A phenylalanine near the end of a helix, flanked by other hydrophobic side chains and close to a threonine-bearing loop, marked the site on the target, an IrrE N-terminal-like domain-containing protein from Lactobacillaceae. The binder was a nanobody of 113 residues. All structures and effects on binding described here were computed, and none was measured.

Target sequence: MWKYSDLLRNIYKKTGTHDPFKIAMYFDIPTYYVQISSPLAKAIYLYGQPIILLSDKLRDSSAKYYICGHELGHIFKHTGIACAYDSNMHFRSGMEREADLFSFELCNSFYCEENGEYASEIKQLNYSYGVPENFYFGESLT

Starting nanobody: QVQLVESGGGLVQPGRSLRLSCAASGYTIDNSFMAWYRQAPGKQRELVASISPLDVANYADSVKGRFTISRDNGKNTVYLQMNSLKPEDTAVYYCNVMTGNYWGQGTQVTVSS

Backbone model:
């Protein structure tokens, strides 16, 4: 059992897709590529409006999907709290783990949308959407 | 054309409850991120509660367990139930459509003996 199956189903019902960029567009969440090297992405709020900033380094990388999905996870689960993606970040592990797991499940759902079946191994998600190959699920995904 | 009208503010004694309402017109809130902010005199405006289009709610630590945000899409209205009010909750409370950058005019909440 996936942790975010209900949330992902509701997103699909509203938007028709699990593509993170199309989801952001549907909910009027602007996404911009910016000249930053760290963090690779940020979810920020300007006058209440959520905005996703992505490093220019991601423009031609499959990782843009996973990292955009991670920021969407923050926006949907942690609405109003500014958050940044940093692969070396240690102290906000609870919220970051939620966003990581959300993005993993979103990317696998998008994989199924594009390929007709869910990924059978993490390498497929890494190649397609930049999901880290060392993604740790713990005891259960349910 | 887009209007957010807050109501339900007032003067109350500590420990009492208020329910704020935010009625939207000219804009359908079904797919919106909605929030309540508050601003005390001389302070920065701060997020009190938010609710996603998928009904996931978040709260400031100072109000968690006492305040509840909810929405009624059929009435195009967002609510803030405020229980166990404290003097430090005294502020102007603003309703906000986060993704449209629409704000209400605010409603005063005063908690004092």
């Amino acid at each position: 059992m996936w942790k975010y199956s209900d949330l992902l189903r509701n997103i699909y019902k509203k938007t028709g897709t699990h593509d993170p960029f199309k989801i952001a567009m549907y909910f009027d969440i602007p996404t911009y590529y910016v000249q930053i090297s760290s963090p690779l992405a940020k979810a920020i709020y300007l006058y209440g409006q959520p905005i996703i900033l992505l490093s220019d380094k991601l423009r031609d990388s499959s990782a843009k999907y996973y990292i955009c999905g991670h920021e969407l996870g923050h926006i949907f689960k942690h609405t109003g709290i500014a958050c940044a993606y940093d692969s070396n970040m240690h102290f906000r592990s609870g919220m970051e783990r939620e966003a990581d797991l959300f993005s993993f499940e979103l990317c696998n759902s998008f994989y199924c949308e594009e390929n007709g079946e869910y990924a059978s191994e993490i390498k497929q998600l890494n190649y397609s959407y930049g999901v880290p190959e060392n993604f740790y699920f713990g005891e259960s995904l349910t | 054309q887009v209007q957010l009208v807050e109501s339900g503010g007032g003067l109350v004694q500590p420990g009492r409850s208020l329910r704020l309402s935010c009625a939207a017109s000219g804009y359908t809130i079904d797919n919106s991120f909605m929030a309540w902010y508050r601003q005390a005199p001389g302070k920065q405006r701060e997020l009190v509660a938010s609710i996603s289009p998928l009904d996931v709610a978040n709260y400031a630590d100072s109000v968690k367990g006492r305040f509840t945000i909810s929405r009624d899409n059929g009435k195009n209205t967002v609510y803030l139930q405020m229980n166990s009010l404290k003097p430090e909750d005294t502020a102007v409370y603003y309703c906000n459509v986060m993704t449209g950058n629409y704000w209400g005019q605010g409603t005063q909440v005063t908690v004092s003996s």

Residues were numbered sequentially along each chain, not by an antibody scheme. In the starting model, the nanobody's CDR1 and CDR2 lay against the target helices around Phe27 and that central phenylalanine, Phe76, while CDR3 met the stretch from Tyr45 to Pro50. Each step edited the current lead, the best design up to that point, and was compared with it.

The first step, p.Asn96His + p.Met98Trp in CDR3, ranked far worse. Met98 had rested against the target's Tyr45, Gly48 and Thr79 and made a backbone hydrogen bond with Gln49, whereas Asn96 only grazed Tyr47 and Gly48. The variant could not be placed reliably, perhaps because rigid rings fitted poorly where a flexible methionine and a small amide had been.

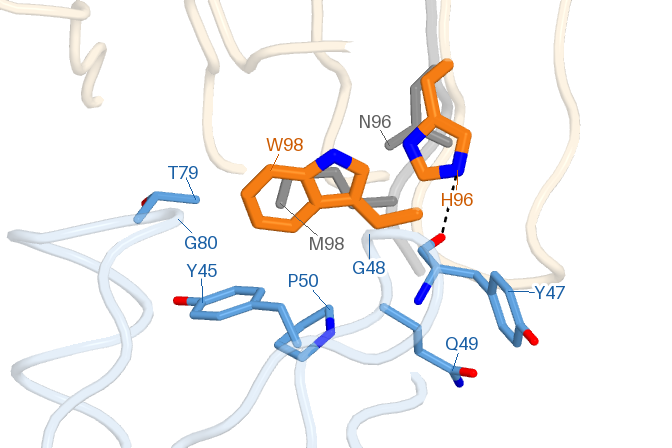
Edits p.Asn96His + p.Met98Trp near target Tyr47, Gly48 and Gln49, with old side chains gray, new ones orange and target residues blue. Each close-up shows one of several predicted models, with close polar atoms joined by dashes; the description keeps to bonds found in a majority of the models.

Next, p.Ser52Ile + p.Asn101Tyr was expected to hurt binding severely. Ser52 in CDR2 had brushed the target's Phe76 and Thr79, and Asn101 in CDR3 its Tyr47. Enlarging both left the docking uncertain, suggesting that light contact need not mean spare room.

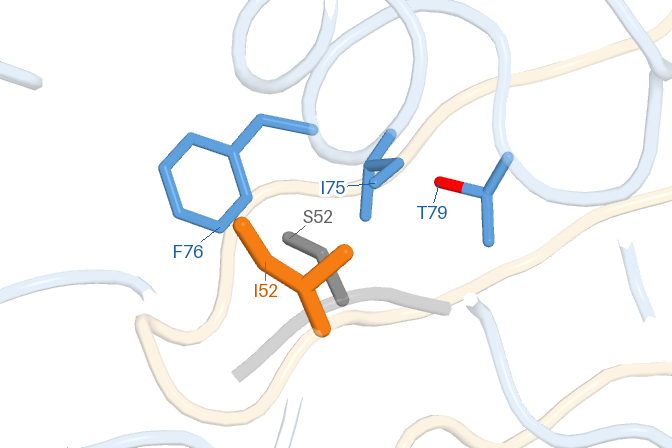
Edit p.Ser52Ile beside target Ile75, Phe76 and Thr79.

With p.Asn31Asp + p.Ser50Tyr, the design also ranked much worse. Asn31 in CDR1 had hydrogen-bonded to the target's Lys14 and Tyr26, and Ser50 in CDR2 to the backbone of its Thr79. No dependable complex emerged. Aspartate lacks the amide's hydrogen-bond donor and tyrosine carries its hydroxyl much farther out than serine, so either could have disrupted these bonds.

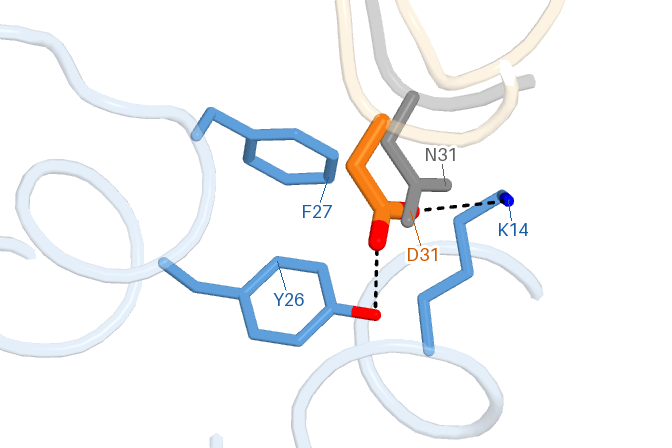
Edit p.Asn31Asp with target Lys14, Tyr26 and Phe27.

The pair p.Tyr59Ile + p.Asn96Pro was expected to help and became the current lead. Position 59 in CDR2 had no lasting target contact before or after, but Pro96 settled against the target's Tyr47, a pairing that suits proline's nonpolar ring. The nanobody's Phe33 gained a backbone hydrogen bond to target Gln49 and contact with Pro50, and framework Tyr37 reached target Gly48. In exchange, Met98 gave up its backbone bond and its packing against target Tyr45 and Gly48. Proline may have reshaped the base of CDR3, although the edits were not separated here.

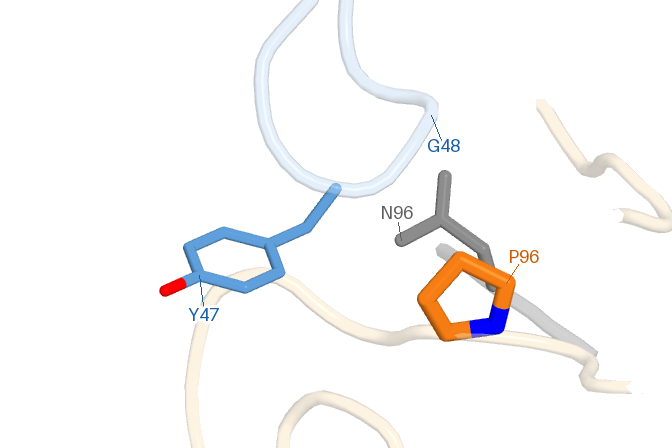
Edit p.Asn96Pro near target Tyr47 and Gly48, with the old binder laid onto the new pose.

Against this lead, p.Phe33Glu + p.Val97Gly ranked far worse, and its position on the target was unresolved. Phe33 in CDR1 had lain among the target's Ile29, Pro50, Ile75, Phe76 and Thr79, a largely nonpolar patch where a carboxylate would probably be costly to bury. Val97 had only skimmed target Tyr47, but glycine there may have loosened CDR3.

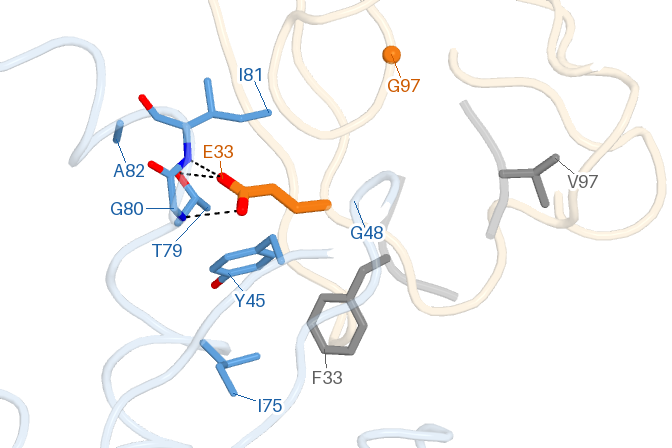
Edits p.Phe33Glu + p.Val97Gly near target Tyr45, Gly48, Ile75 and Thr79.

A heavy loss of binding was likewise predicted for p.Phe33Val + p.Leu54His. Leu54 in CDR2 had nestled among the target's Leu7, Asn10, Ile11, Lys14 and Phe76. The step shrank one hydrophobic anchor and made the other more polar, and either change might explain why no trustworthy arrangement was found.

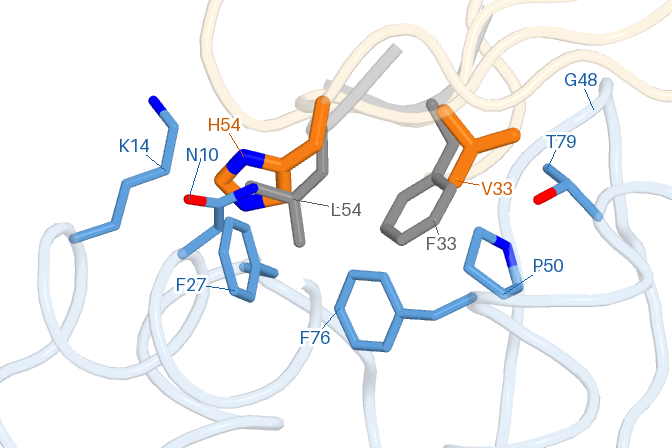
Edits p.Phe33Val + p.Leu54His, laid onto the earlier pose, with target Asn10, Lys14, Pro50 and Phe76.

The step p.Val56Ser + p.Pro96Asn ranked much worse. Ser56 in CDR2 made a hydrogen bond to the backbone of target Phe76, which valine had merely brushed. Restoring Asn96, however, removed the packing on target Tyr47, and the nanobody's Phe33, Tyr37 and Met98 reverted toward their starting contacts. Since Ile59 was still present, this pointed to proline as the source of the earlier rearrangement, though Ser56 may have shared in the drop.

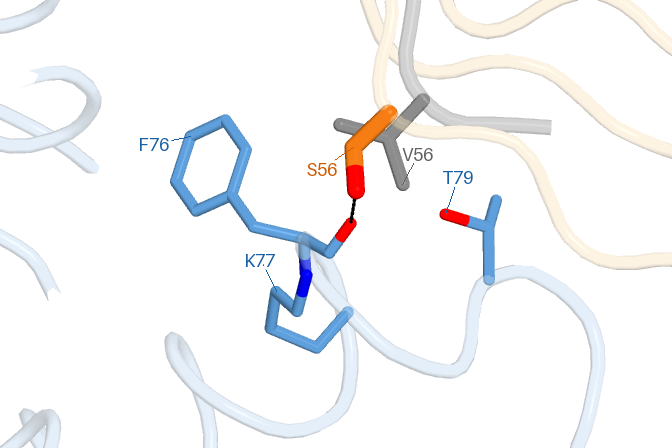
Edit p.Val56Ser beside target Phe76, Lys77 and Thr79.

Within CDR2, p.Leu54Trp + p.Asn58Tyr was expected to hurt greatly, and it yielded no credible docking. In the lead, Asn58 lay against the target's His78 and Thr79 and hydrogen-bonded to the Thr79 backbone, a bond tyrosine was unlikely to reproduce. Tryptophan, though hydrophobic, may have been too broad for the leucine's niche.

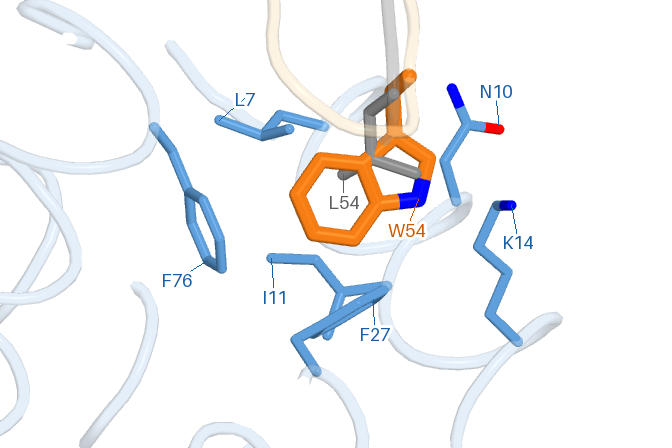
Edit p.Leu54Trp among target Leu7, Asn10, Ile11, Lys14 and Phe76.

The design carrying p.Ser52Gly + p.Tyr102Gly ranked better and took over as the current lead. Gly52 kept only a glancing contact with target Thr79, Gly102 in CDR3 lost most of the tyrosine's contact with target Tyr47, and the nanobody's Asn58 stopped packing against Thr79. Contacts therefore did not explain the gain. Glycine may have relieved crowding or backbone strain at either position.

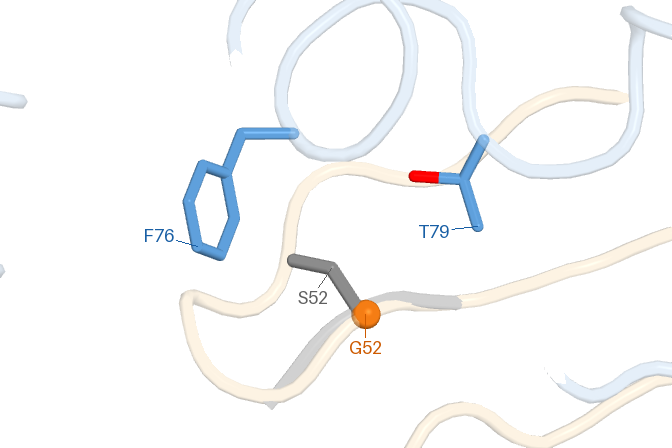
Edit p.Ser52Gly beside target Phe76 and Thr79.

For p.Asp30Ser + p.Val56Tyr, the ranking was essentially unchanged and the lead was retained. Position 30 in CDR1 grazed target Lys14 with either side chain. Tyr56 reached target Leu7, and the nanobody's Met98 gained a backbone hydrogen bond to target Gln49. Both edited positions appeared tolerant, but the added contacts brought no net benefit.

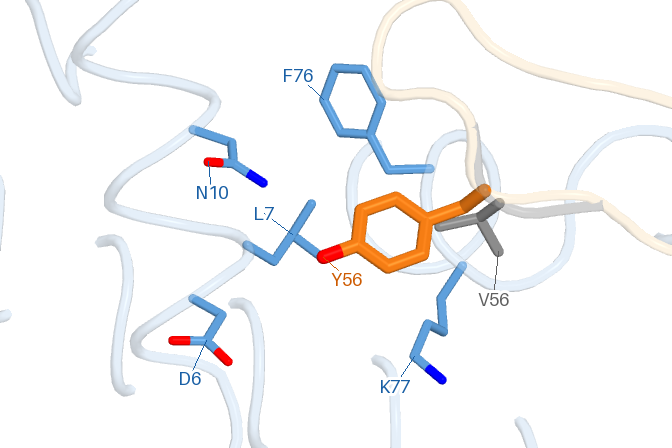
Edit p.Val56Tyr near target Leu7, Asn10, Phe76 and Lys77.

The adjacent edits p.Gly52Tyr + p.Pro53Thr ranked far worse, with no well-defined complex. Gly52 had sat near the target's Thr79 and Pro53 against its Phe27. Like the earlier isoleucine, tyrosine may have overfilled position 52, while threonine removed a ring that probably braced the CDR2 turn.

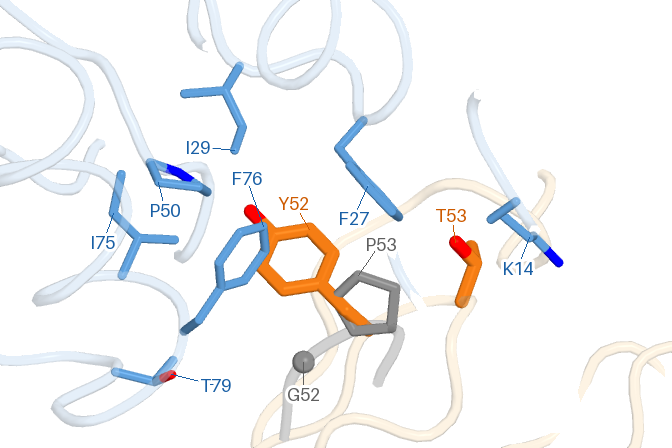
Edits p.Gly52Tyr + p.Pro53Thr with target Phe27, Ile75, Phe76 and Thr79.

The combination p.Tyr27Gln + p.Phe33Val was expected to hurt binding badly. In CDR1, Gln27 lost the tyrosine's faint contact with target Gln49. Val33 still touched the target's Pro50 and Thr79, but no longer packed against Ile29, Ile75 or Phe76 or bonded to Gln49. The nanobody's Pro53 gained contact with target Phe76, while Asn31 lost its hydrogen bond to target Tyr26. Valine seemed too short to span the patch, although the edit at 27 could also have mattered.

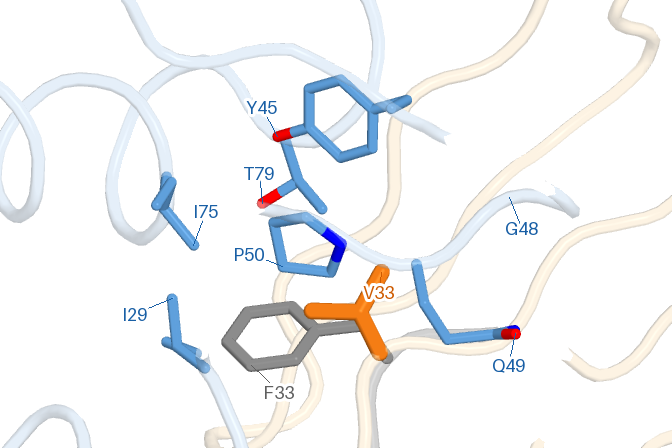
Edit p.Phe33Val near target Ile29, Pro50, Ile75 and Thr79.

A much worse rank also followed p.Leu54His + p.Met98Val, whose placement was uncertain. Histidine again replaced the leucine beside target Leu7 and Ile11, now with Phe33 intact, consistent with a preference for an aliphatic group there. Yet Met98 had lain along the target's Tyr47 and Gln49, and the shorter valine may have fallen short of them.

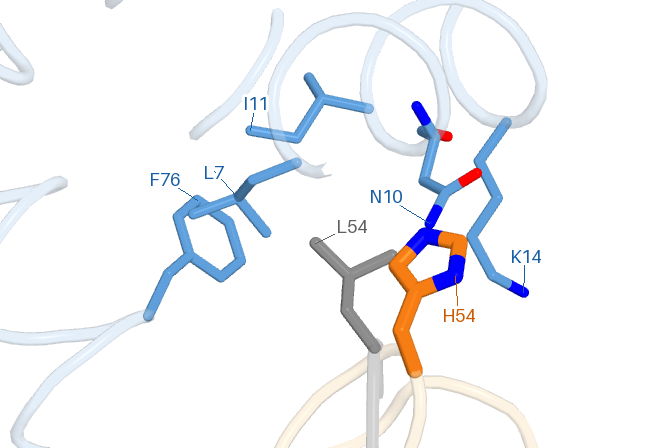
Edit p.Leu54His, laid onto the earlier pose, among target Leu7, Ile11, Lys14 and Phe76.

The edits p.Pro53Tyr + p.Met98Ile were predicted to hurt considerably and gave no reliable model. Tyrosine put a large ring where compact proline had met target Phe27. Isoleucine kept position 98 hydrophobic but, like tryptophan and valine, lacked methionine's slender, flexible chain. Either mismatch might have sufficed.

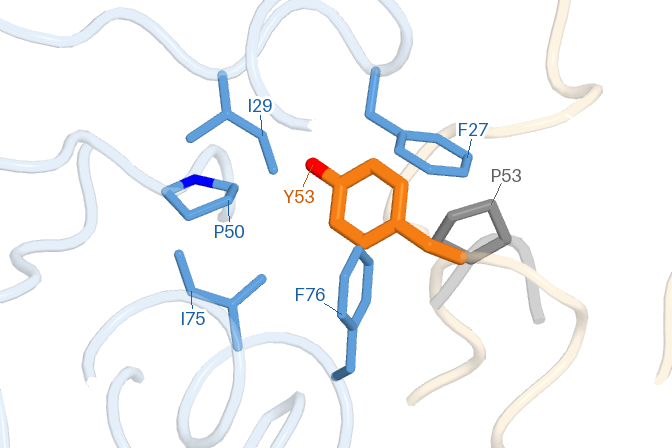
Edit p.Pro53Tyr near target Phe27, Ile29, Ile75 and Phe76.

With p.Pro53Asp + p.Val97Trp, the ranking was again far worse and the binding mode unclear. Aspartate would have brought charge to the target's Phe27, and tryptophan bulk to a position that had scarcely reached its Tyr47. Threonine, tyrosine and aspartate at 53 all removed proline's backbone constraint, a plausible common cause, though none was tested alone.

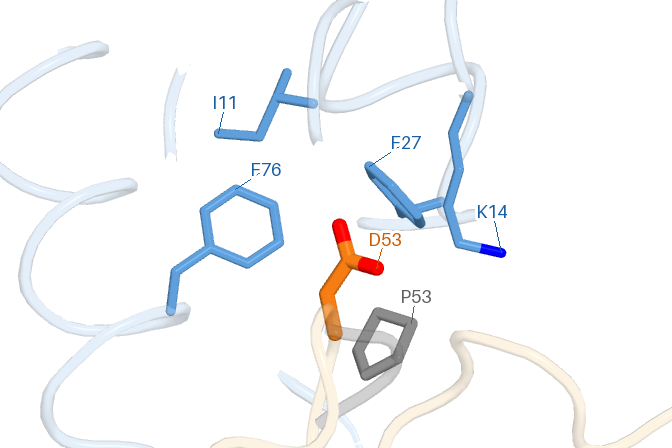
Edit p.Pro53Asp, laid onto the earlier pose, with target Ile11, Lys14, Phe27 and Phe76.

In CDR1, p.Asn31Lys + p.Phe33Arg was expected to hurt severely and could not be docked with any certainty. Lysine would have set a positive charge beside target Lys14, where asparagine had made a hydrogen bond. Arginine, like glutamate before it, probably suited the nonpolar surroundings of position 33 poorly.

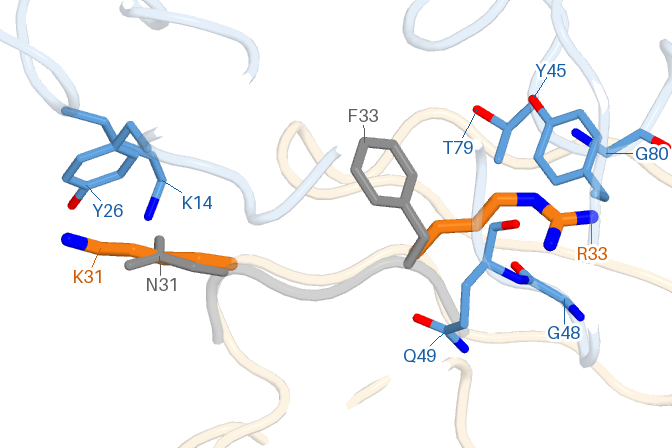
Edits p.Asn31Lys + p.Phe33Arg, laid onto the earlier pose, near target Lys14, Tyr26, Gln49 and Thr79.

The best design overall carried p.Ser52Gly + p.Tyr59Ile + p.Asn96Pro + p.Tyr102Gly. It ranked far better than the start, and its interface was predicted with confidence.

Final nanobody: QVQLVESGGGLVQPGRSLRLSCAASGYTIDNSFMAWYRQAPGKQRELVASIGPLDVANIADSVKGRFTISRDNGKNTVYLQMNSLKPEDTAVYYCPVMTGNGWGQGTQVTVSS

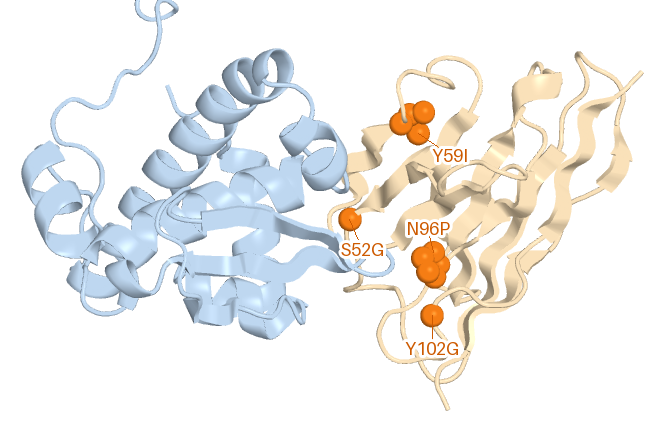
The whole final complex, with the target pale blue, the nanobody pale orange and side chains that differ from the start as orange spheres.

The predictions favored a binder with two hydrophobic anchors: an aromatic Phe33 across the target's Ile29, Pro50, Ile75, Phe76 and Thr79, and an aliphatic Leu54 among its Leu7, Ile11 and Phe76, with Pro53 against target Phe27. Small neutral polar residues supplied hydrogen bonds, Asn31 to the target's Lys14 and Tyr26, and Ser50 and Asn58 to its Thr79 backbone. Target Tyr47 was best met by the nanobody's Pro96, a flexible Met98 and framework Trp103, while framework Tyr37 and Leu47 covered target Gly48 and Gly80, respectively. Glycines at 52 and 102 were favored together, and positions 30 and 56 allowed some latitude. Although every edit was tested with a partner, the predictions argued against charge at 31, 33 or 53, a smaller side chain at 33, bulky rings at 50, 54 or 58, anything large at 52, and the loss of either proline or of Met98.